# A nanobody against the copper-binding protein CopC

CopC from Phenylobacterium sp. is a periplasmic protein involved in copper homeostasis. The site considered here spans several strands and adjoining loops, where aromatic side chains lie among positively charged ones.

Target sequence: MSPKLAAVLLTLAASSLGGAAQAHAYLESAAPAVDGMSAPPAEIRITFSEEIVTKFSGLTLKNGAGKKVAVGKPKAGADKSVLIVPVKAKLAPGPYDVEWFCVSADTHRMKGHYRFTVR

Starting nanobody (VHH): QVQLVESGGGLVQAGGSLRLSCAASGSIFSSDFMGWYRQAPGKQRELVAVIIDGDITRYADSVEGRSTISSDNAKNTVYLQLSSLKPEDTAVYYCNALIISVGRPYTDYDYWGQGTQVTVSS

Predicted complex (target, then binder):
Amino acid sequence: MSPKLAAVLLTLAASSLGGAAQAHAYLESAAPAVDGMSAPPAEIRITFSEEIVTKFSGLTLKNGAGKKVAVGKPKAGADKSVLIVPVKAKLAPGPYDVEWFCVSADTHRMKGHYRFTVR
Amino acid sequence: QVQLVESGGGLVQAGGSLRLSCAASGSIFSSDFMGWYRQAPGKQRELVAVIIDGDITRYADSVEGRSTISSDNAKNTVYLQLSSLKPEDTAVYYCNALIISVGRPYTDYDYWGQGTQVTVSS
């Protein structure tokens, strides 16, 4: 009876974890969802991969014509990885572009963008 | 390949003002983040003020209302105006410019100056 099961299985898991986690905060999820459809939101919530500094984080919202839509002052969520930005106006149906920026608690800085659609 | 050189620091009495300047040897106005950090002895470096996308300004709570960050493209220079200075503002102030690569490979360019000392006496 021989244990032939190659012990080669454990070598790769560690290398897949280290790559990007140190470099930058990343968008993990959003409400309204990335590339999703929703009713007109009263706020935009972004969950980042790490704790952020709300004071140095935020977003710009644009409608389908590329025009800026008024948003309120960024707030922290109960979870310090969550950015909450009030929407000042009731959003008409159509696509919206979110351009976000964040500074993590470790002083890493990142930018990104995504779209959602209001129906 | 970009060098940042800070100036304008010095000794000032509490309640006074200083204008810090950061001159760049190359263009920094394509930077995604441009700003000022400070580090007091024995403390962690902290972000003081930042310009994001050349447009959006943000300030630490400790300096909000008494600081202004601005830039002058013609002089390739970023400024930090500090007023109503407090002894707690004593630190080495560093200029920073960051360009975040969004292509492949993802390579950021993070430039730092050597710092300028600000000392606020009571």

All structures and outcomes here are computed, not measured, and real binding may differ. Numbering runs sequentially along each chain, and residues belong to the nanobody unless marked as the target's.

At the start, CDR2 covers target Phe56 and Phe101, while Phe33, Leu98 and Ile100 lie along the target strand from Arg109 to Lys111. Acidic side chains pair with target Lys55, Lys68, Arg109 and Lys111. Each mutant is compared with the reference, the best design up to that point.

## The aromatic patch and the charged strand

On R58N + D110N, predicted binding suffers greatly. In the reference, Arg58 lies against target Phe56 and Phe101 and hydrogen-bonds to the backbone of target Lys55, while Asp110 pairs with target Arg109. Asparagine lacks arginine's reach and aspartate's charge, which may explain why no reliable pose emerges.

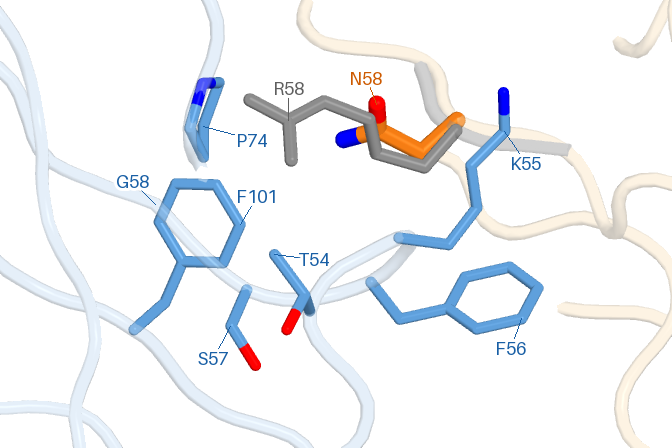
R58N overlaid on the reference pose near target Lys55, Phe56 and Phe101, with the old side chain gray, the new one orange and target residues blue. Here and below, any dashes link polar atoms that lie close in one sampled model; the text counts only contacts that most of the models share.

The D32Y + D110S mutant is predicted to bind worse. Asp32 and Asp110 form salt bridges with target Lys111 and Arg109, respectively, whereas their replacements only graze CopC. New contacts in the shifted pose apparently do not repay the lost charge pairs.

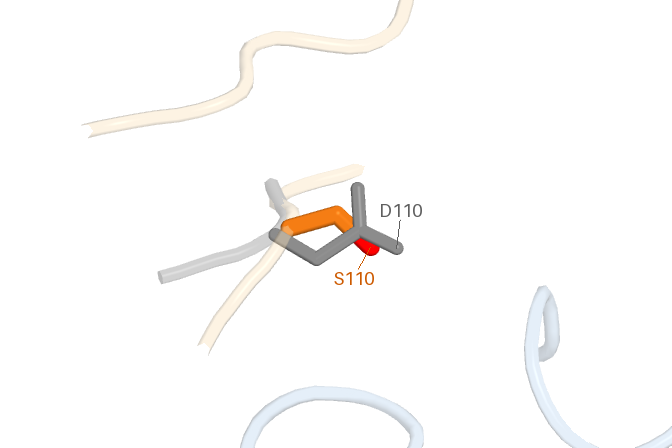
D110S, with the old binder overlaid on the new pose and no target residue near enough to draw.

The binder receives F33L + L98F, and the computed outcome is a steep decline. Both new side chains touch target Arg109 and Met110, but position 33 lets go of target Lys111. The pose moves, breaking the Asp110 salt bridge and the Arg58 hydrogen bond, which suggests that shape matters as well as hydrophobicity.

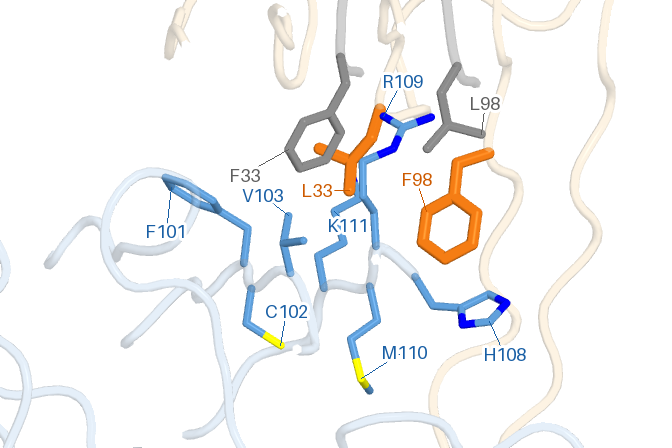
F33L + L98F beside target Phe101, Arg109, Met110 and Lys111.

With R58Q + I100V, modelled binding falls sharply. The substitutions shorten the side chains resting on the target's aromatic pair and its Met110. No dependable pose is found, so the new contacts are unknown.

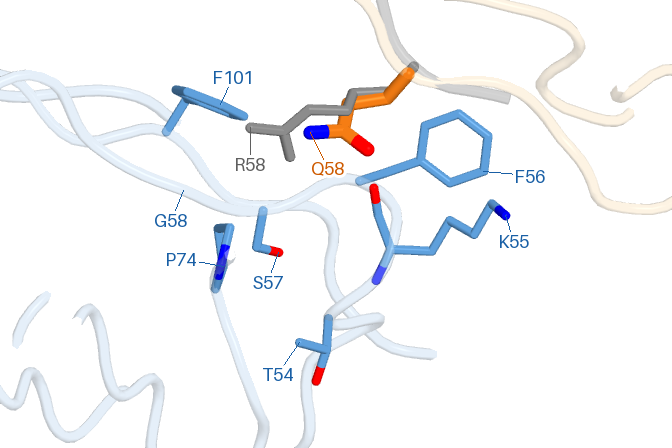
R58Q near target Lys55, Phe56 and Phe101.

The D32N + Y59F mutant is expected to bind far worse. Asn32 resembles aspartate in shape but cannot form its salt bridge with target Lys111, and position 59 remains peripheral. Tyr37 and Arg58 also lose hydrogen bonds as the binder shifts.

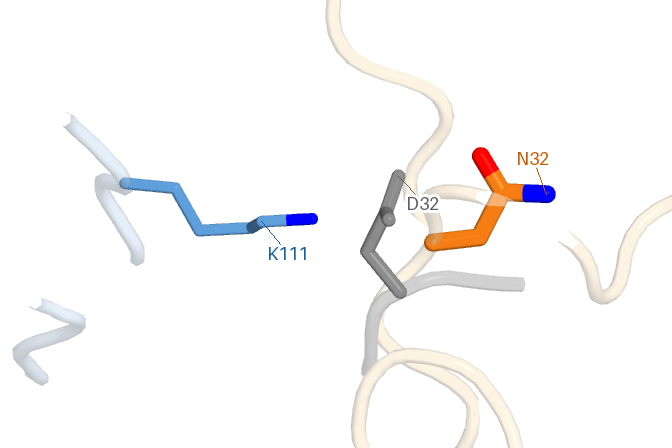
D32N beside target Lys111.

The change to D53N + I100Y brings a predicted decline. Position 53 trades its salt bridge with target Lys111 for a hydrogen bond, and position 100 moves from target Met110 to Lys111. Either the lost charge or the altered nonpolar packing could be responsible.

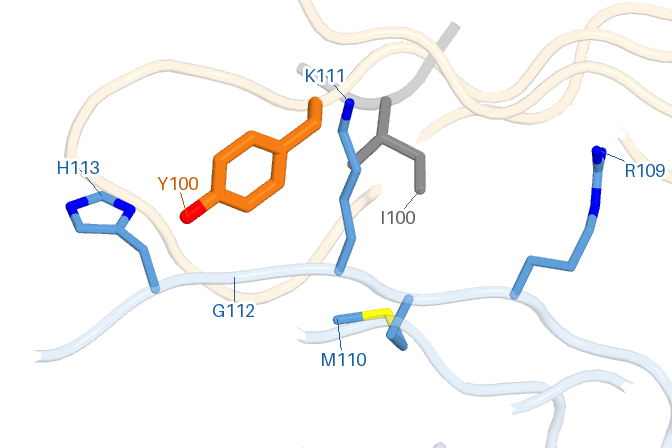
I100Y along the target strand from Arg109 to His113.

On D32W + I52T, computed binding suffers. Trp32 only brushes target Lys111, the former salt-bridge partner, while Thr52 preserves the contact with target Phe101. Asp55 also parts from target Lys68, so weaker charge pairing is a plausible cause.

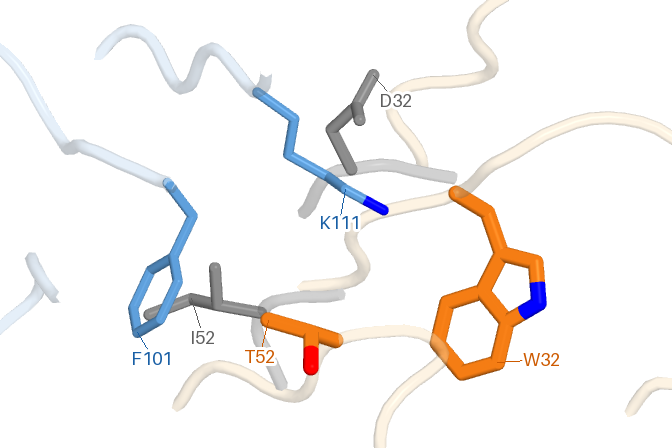
D32W + I52T near target Phe101 and Lys111, with the old binder overlaid on the new pose.

The D53N + D108Q mutant is predicted to bind better. Asp108 scarcely meets the target, but Gln108, whose longer side chain can donate hydrogen bonds, forms one with the backbone of target Arg109. In the shifted pose, Val102 meets target Lys111 and Tyr106 bonds to that residue's backbone. These gains seem to outweigh the lost salt bridge at position 53 and some packing by Phe33 and Leu47. This mutant becomes the reference.

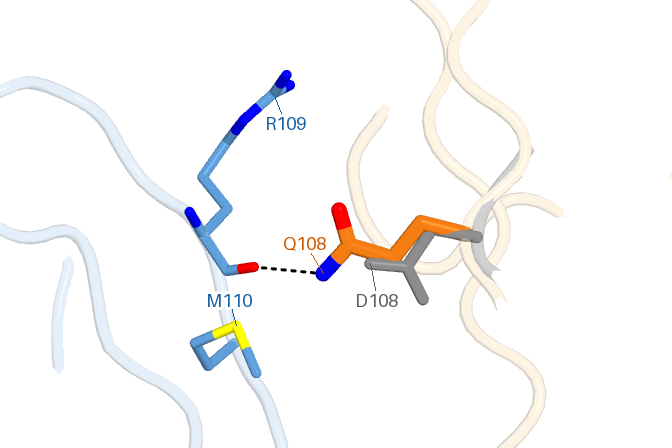
D108Q near target Arg109 and Met110, with the old binder overlaid on the new pose.

Introducing R58W + L98Q gives a large modelled decline. Arg58 in this reference bonds to the backbone of target Lys55 and Ser57, which tryptophan probably cannot reproduce, and Leu98 supplies nonpolar contact with target Arg109. The mutant has no trustworthy pose to examine.

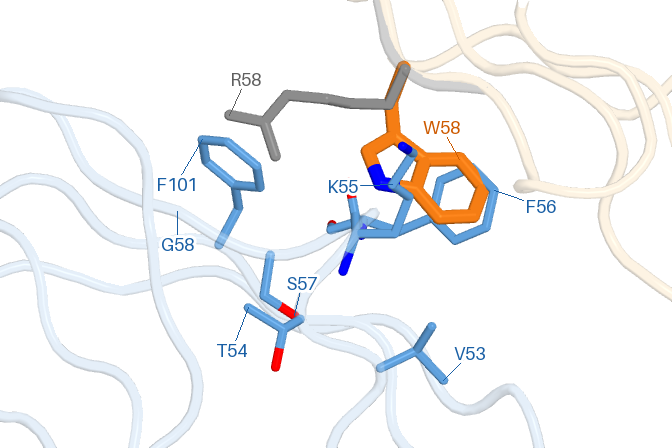
R58W overlaid on the reference pose near target Lys55, Phe56, Ser57 and Phe101.

## CDR3 and CDR1 around target Met110 and Lys111

With I100E + G103A, predicted binding weakens. Ile100 rests on target Met110 and Lys111, whereas Glu100 hardly reaches the lysine despite its opposite charge. Position 103 makes no lasting contact in either form. Val102 and Tyr106 also lose their hold on target Lys111, suggesting that isoleucine helps seat the loop.

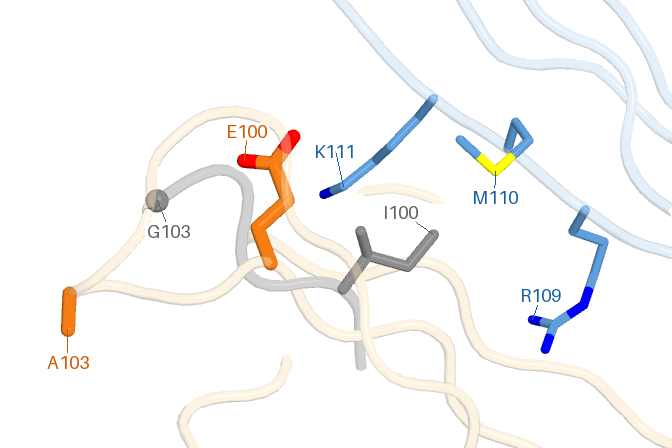
I100E + G103A with target Arg109, Met110 and Lys111.

The I100Y + R104L mutant is computed to bind much worse. Tyr100 gains a hydrogen bond to the backbone of target Lys111 but leaves target Met110, and position 104 loses a marginal contact. Perhaps more costly, the shift breaks Arg58's bonds to the target backbone.

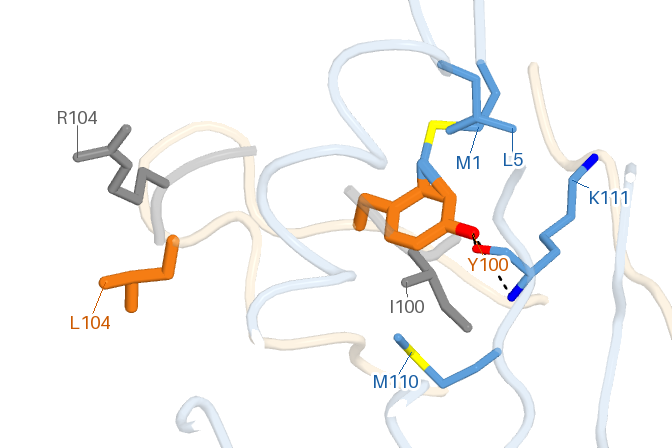
I100Y + R104L near target Met110 and Lys111, with the old binder overlaid on the new pose.

The binder takes D32Q + Y106W, and the expected outcome is a sharp decline. Gln32 gives up the salt bridge, while Trp106 leaves target Met110 and Lys111 for target His113. Ile100 also slips off target Met110, so the new ring contact seems a poor exchange.

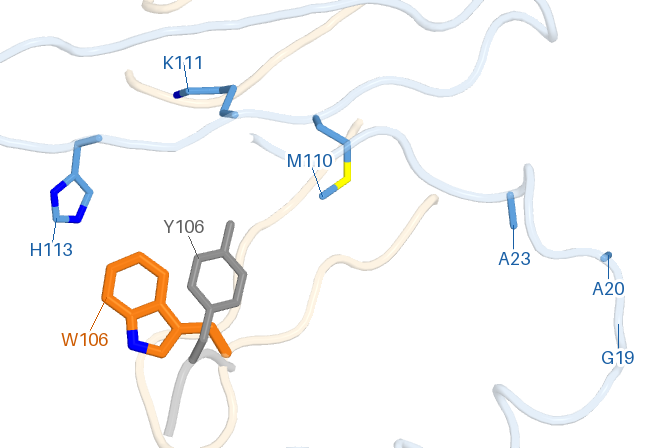
Y106W near target Met110, Lys111 and His113.

On F33M + D55Y, modelled binding suffers heavily. Met33 adds target Phe101 and Lys111 to the existing contact with target Arg109, and Tyr55 engages target Lys68, which Asp55 only skims in this reference. However, Asp32 loses its salt bridge and Arg58 its bond to target Ser57, apparently outweighing the local gains.

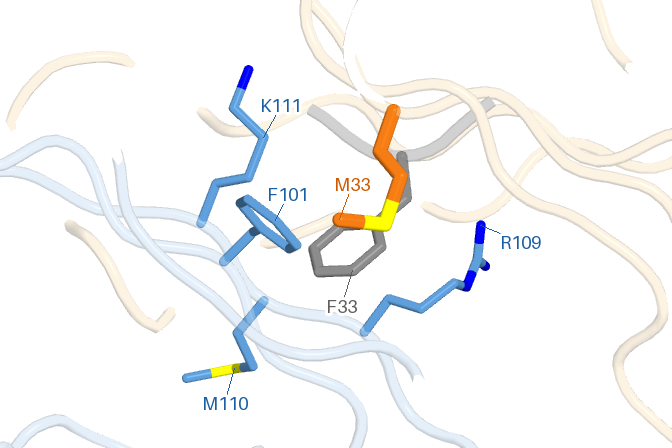
F33M near target Phe101, Arg109 and Lys111, with the old binder overlaid on the new pose.

The D32E + F33L mutant is predicted to bind far worse. Leu33 bonds through its backbone to target Arg109, but its packing moves from there to target Lys111. Glu32 keeps the negative charge yet loses the salt bridge, so side-chain length may matter too.

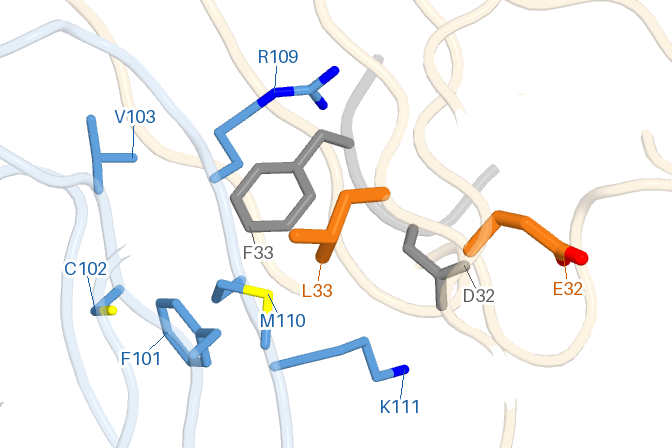
D32E + F33L beside target Phe101, Arg109 and Lys111.

The change to F33W + Y59R produces a large computed decline. Trp33 spreads from target Arg109 onto Phe101 and Lys111, while position 59 stays at the margin. Val102 and Tyr106 lose contacts with target Lys111, possibly because the bulkier ring repositions the binder.

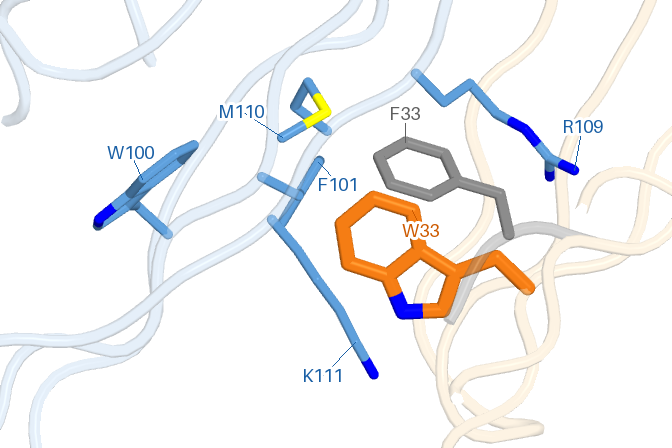
F33W near target Phe101, Arg109 and Lys111, with the old binder overlaid on the new pose.

With S30N + V102L, predicted binding improves. Position 30 has no stable contact before or after, and Leu102, like valine, lies against target Lys111. Leucine may fit the lysine's hydrocarbon stem better, although Tyr106 loses its hydrogen bond and the contacts do not settle the cause. Both substitutions enter the reference.

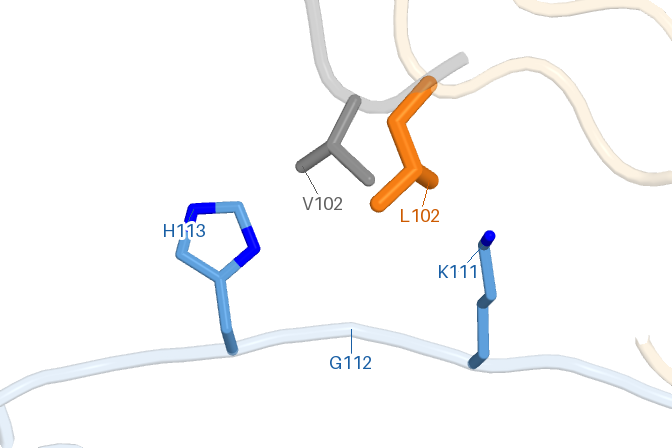
V102L beside target Lys111, Gly112 and His113.

The D32E + I100A mutant is expected to bind much worse. Glu32 again misses the salt bridge, and alanine appears too short to reach target Met110 and Lys111 as isoleucine does. Leu102 and Arg58 also lose contacts as the pose moves.

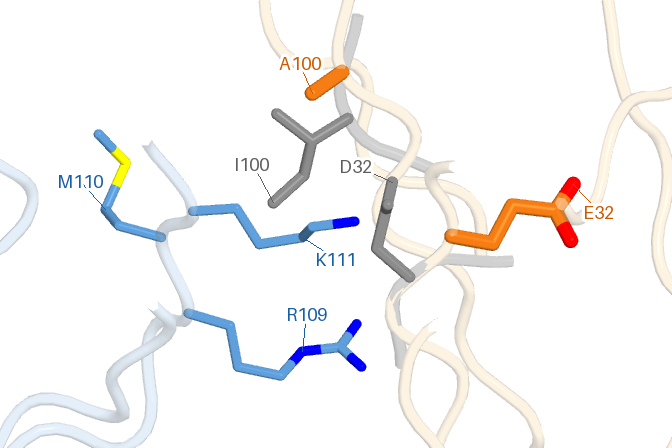
D32E + I100A with target Arg109, Met110 and Lys111.

## Positions bordering the contact surface

The binder receives M34L + Y109E, and the predicted outcome is an improvement. Neither position contacts CopC steadily before or after, so the contacts do not explain the gain. Effects on loop conformation or long-range attraction to the basic site are possible. Both substitutions are kept.

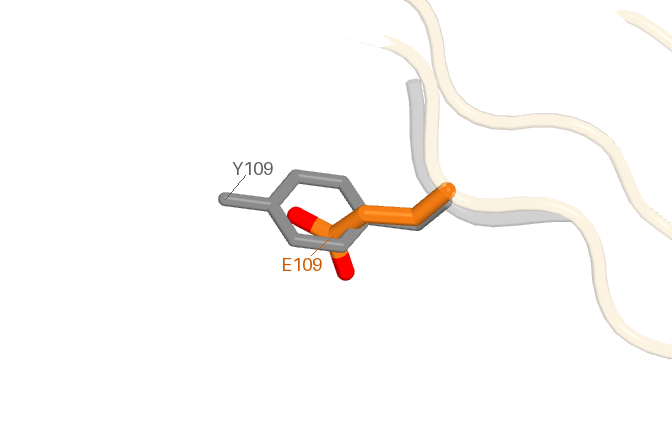
Y109E, with no target residue near enough to draw.

## The interface as a whole

The best design carries S30N + M34L + D53N + V102L + D108Q + Y109E. It is predicted to bind far better than the starting nanobody, and its interface is modelled with confidence.

Final sequence: QVQLVESGGGLVQAGGSLRLSCAASGSIFNSDFLGWYRQAPGKQRELVAVIINGDITRYADSVEGRSTISSDNAKNTVYLQLSSLKPEDTAVYYCNALIISLGRPYTQEDYWGQGTQVTVSS

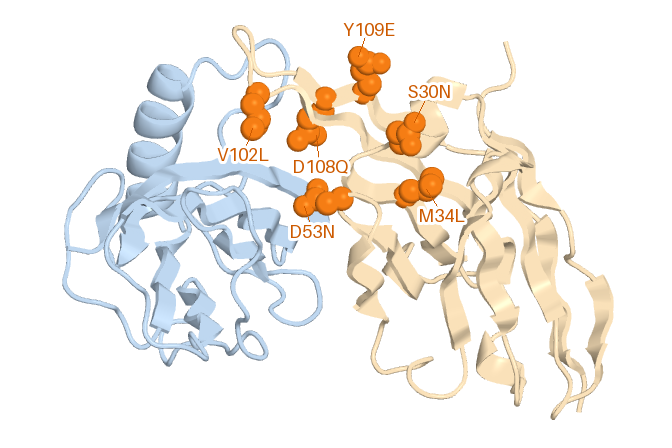
The final complex, with CopC pale blue, the nanobody pale orange and the side chains that differ from the start as orange spheres.

Because substitutions always come in pairs, the preferences of single positions are inferences. Over target Phe56 and Phe101, the predictions favor aliphatic side chains at 47, 50, 52 and 56, together with Arg58, which both covers the rings and bonds to the nearby backbone. Every mutant replacing Arg58 lacks a reliable pose.

Along the target strand from Arg109 to Lys111, they favor nonpolar packing by Phe33, Leu98, Ile100, Leu102 and Tyr106, supported by hydrogen bonds from Tyr37, Asn96 and Gln108. The target's positive charges call for well-placed acids: Asp32 for its Lys111, Asp110 for its Arg109, Asp55 for its Lys68, and Asp61 and Glu64 for its Lys55.

The predictions disfavor replacing Arg58, reshaping Phe33 or Ile100, neutralizing Asp110, or exchanging Asp32 even for glutamate. New contacts gained at the expense of these anchors accompany weaker predicted binding, whereas the favored mutants keep the anchors and vary the residues around them.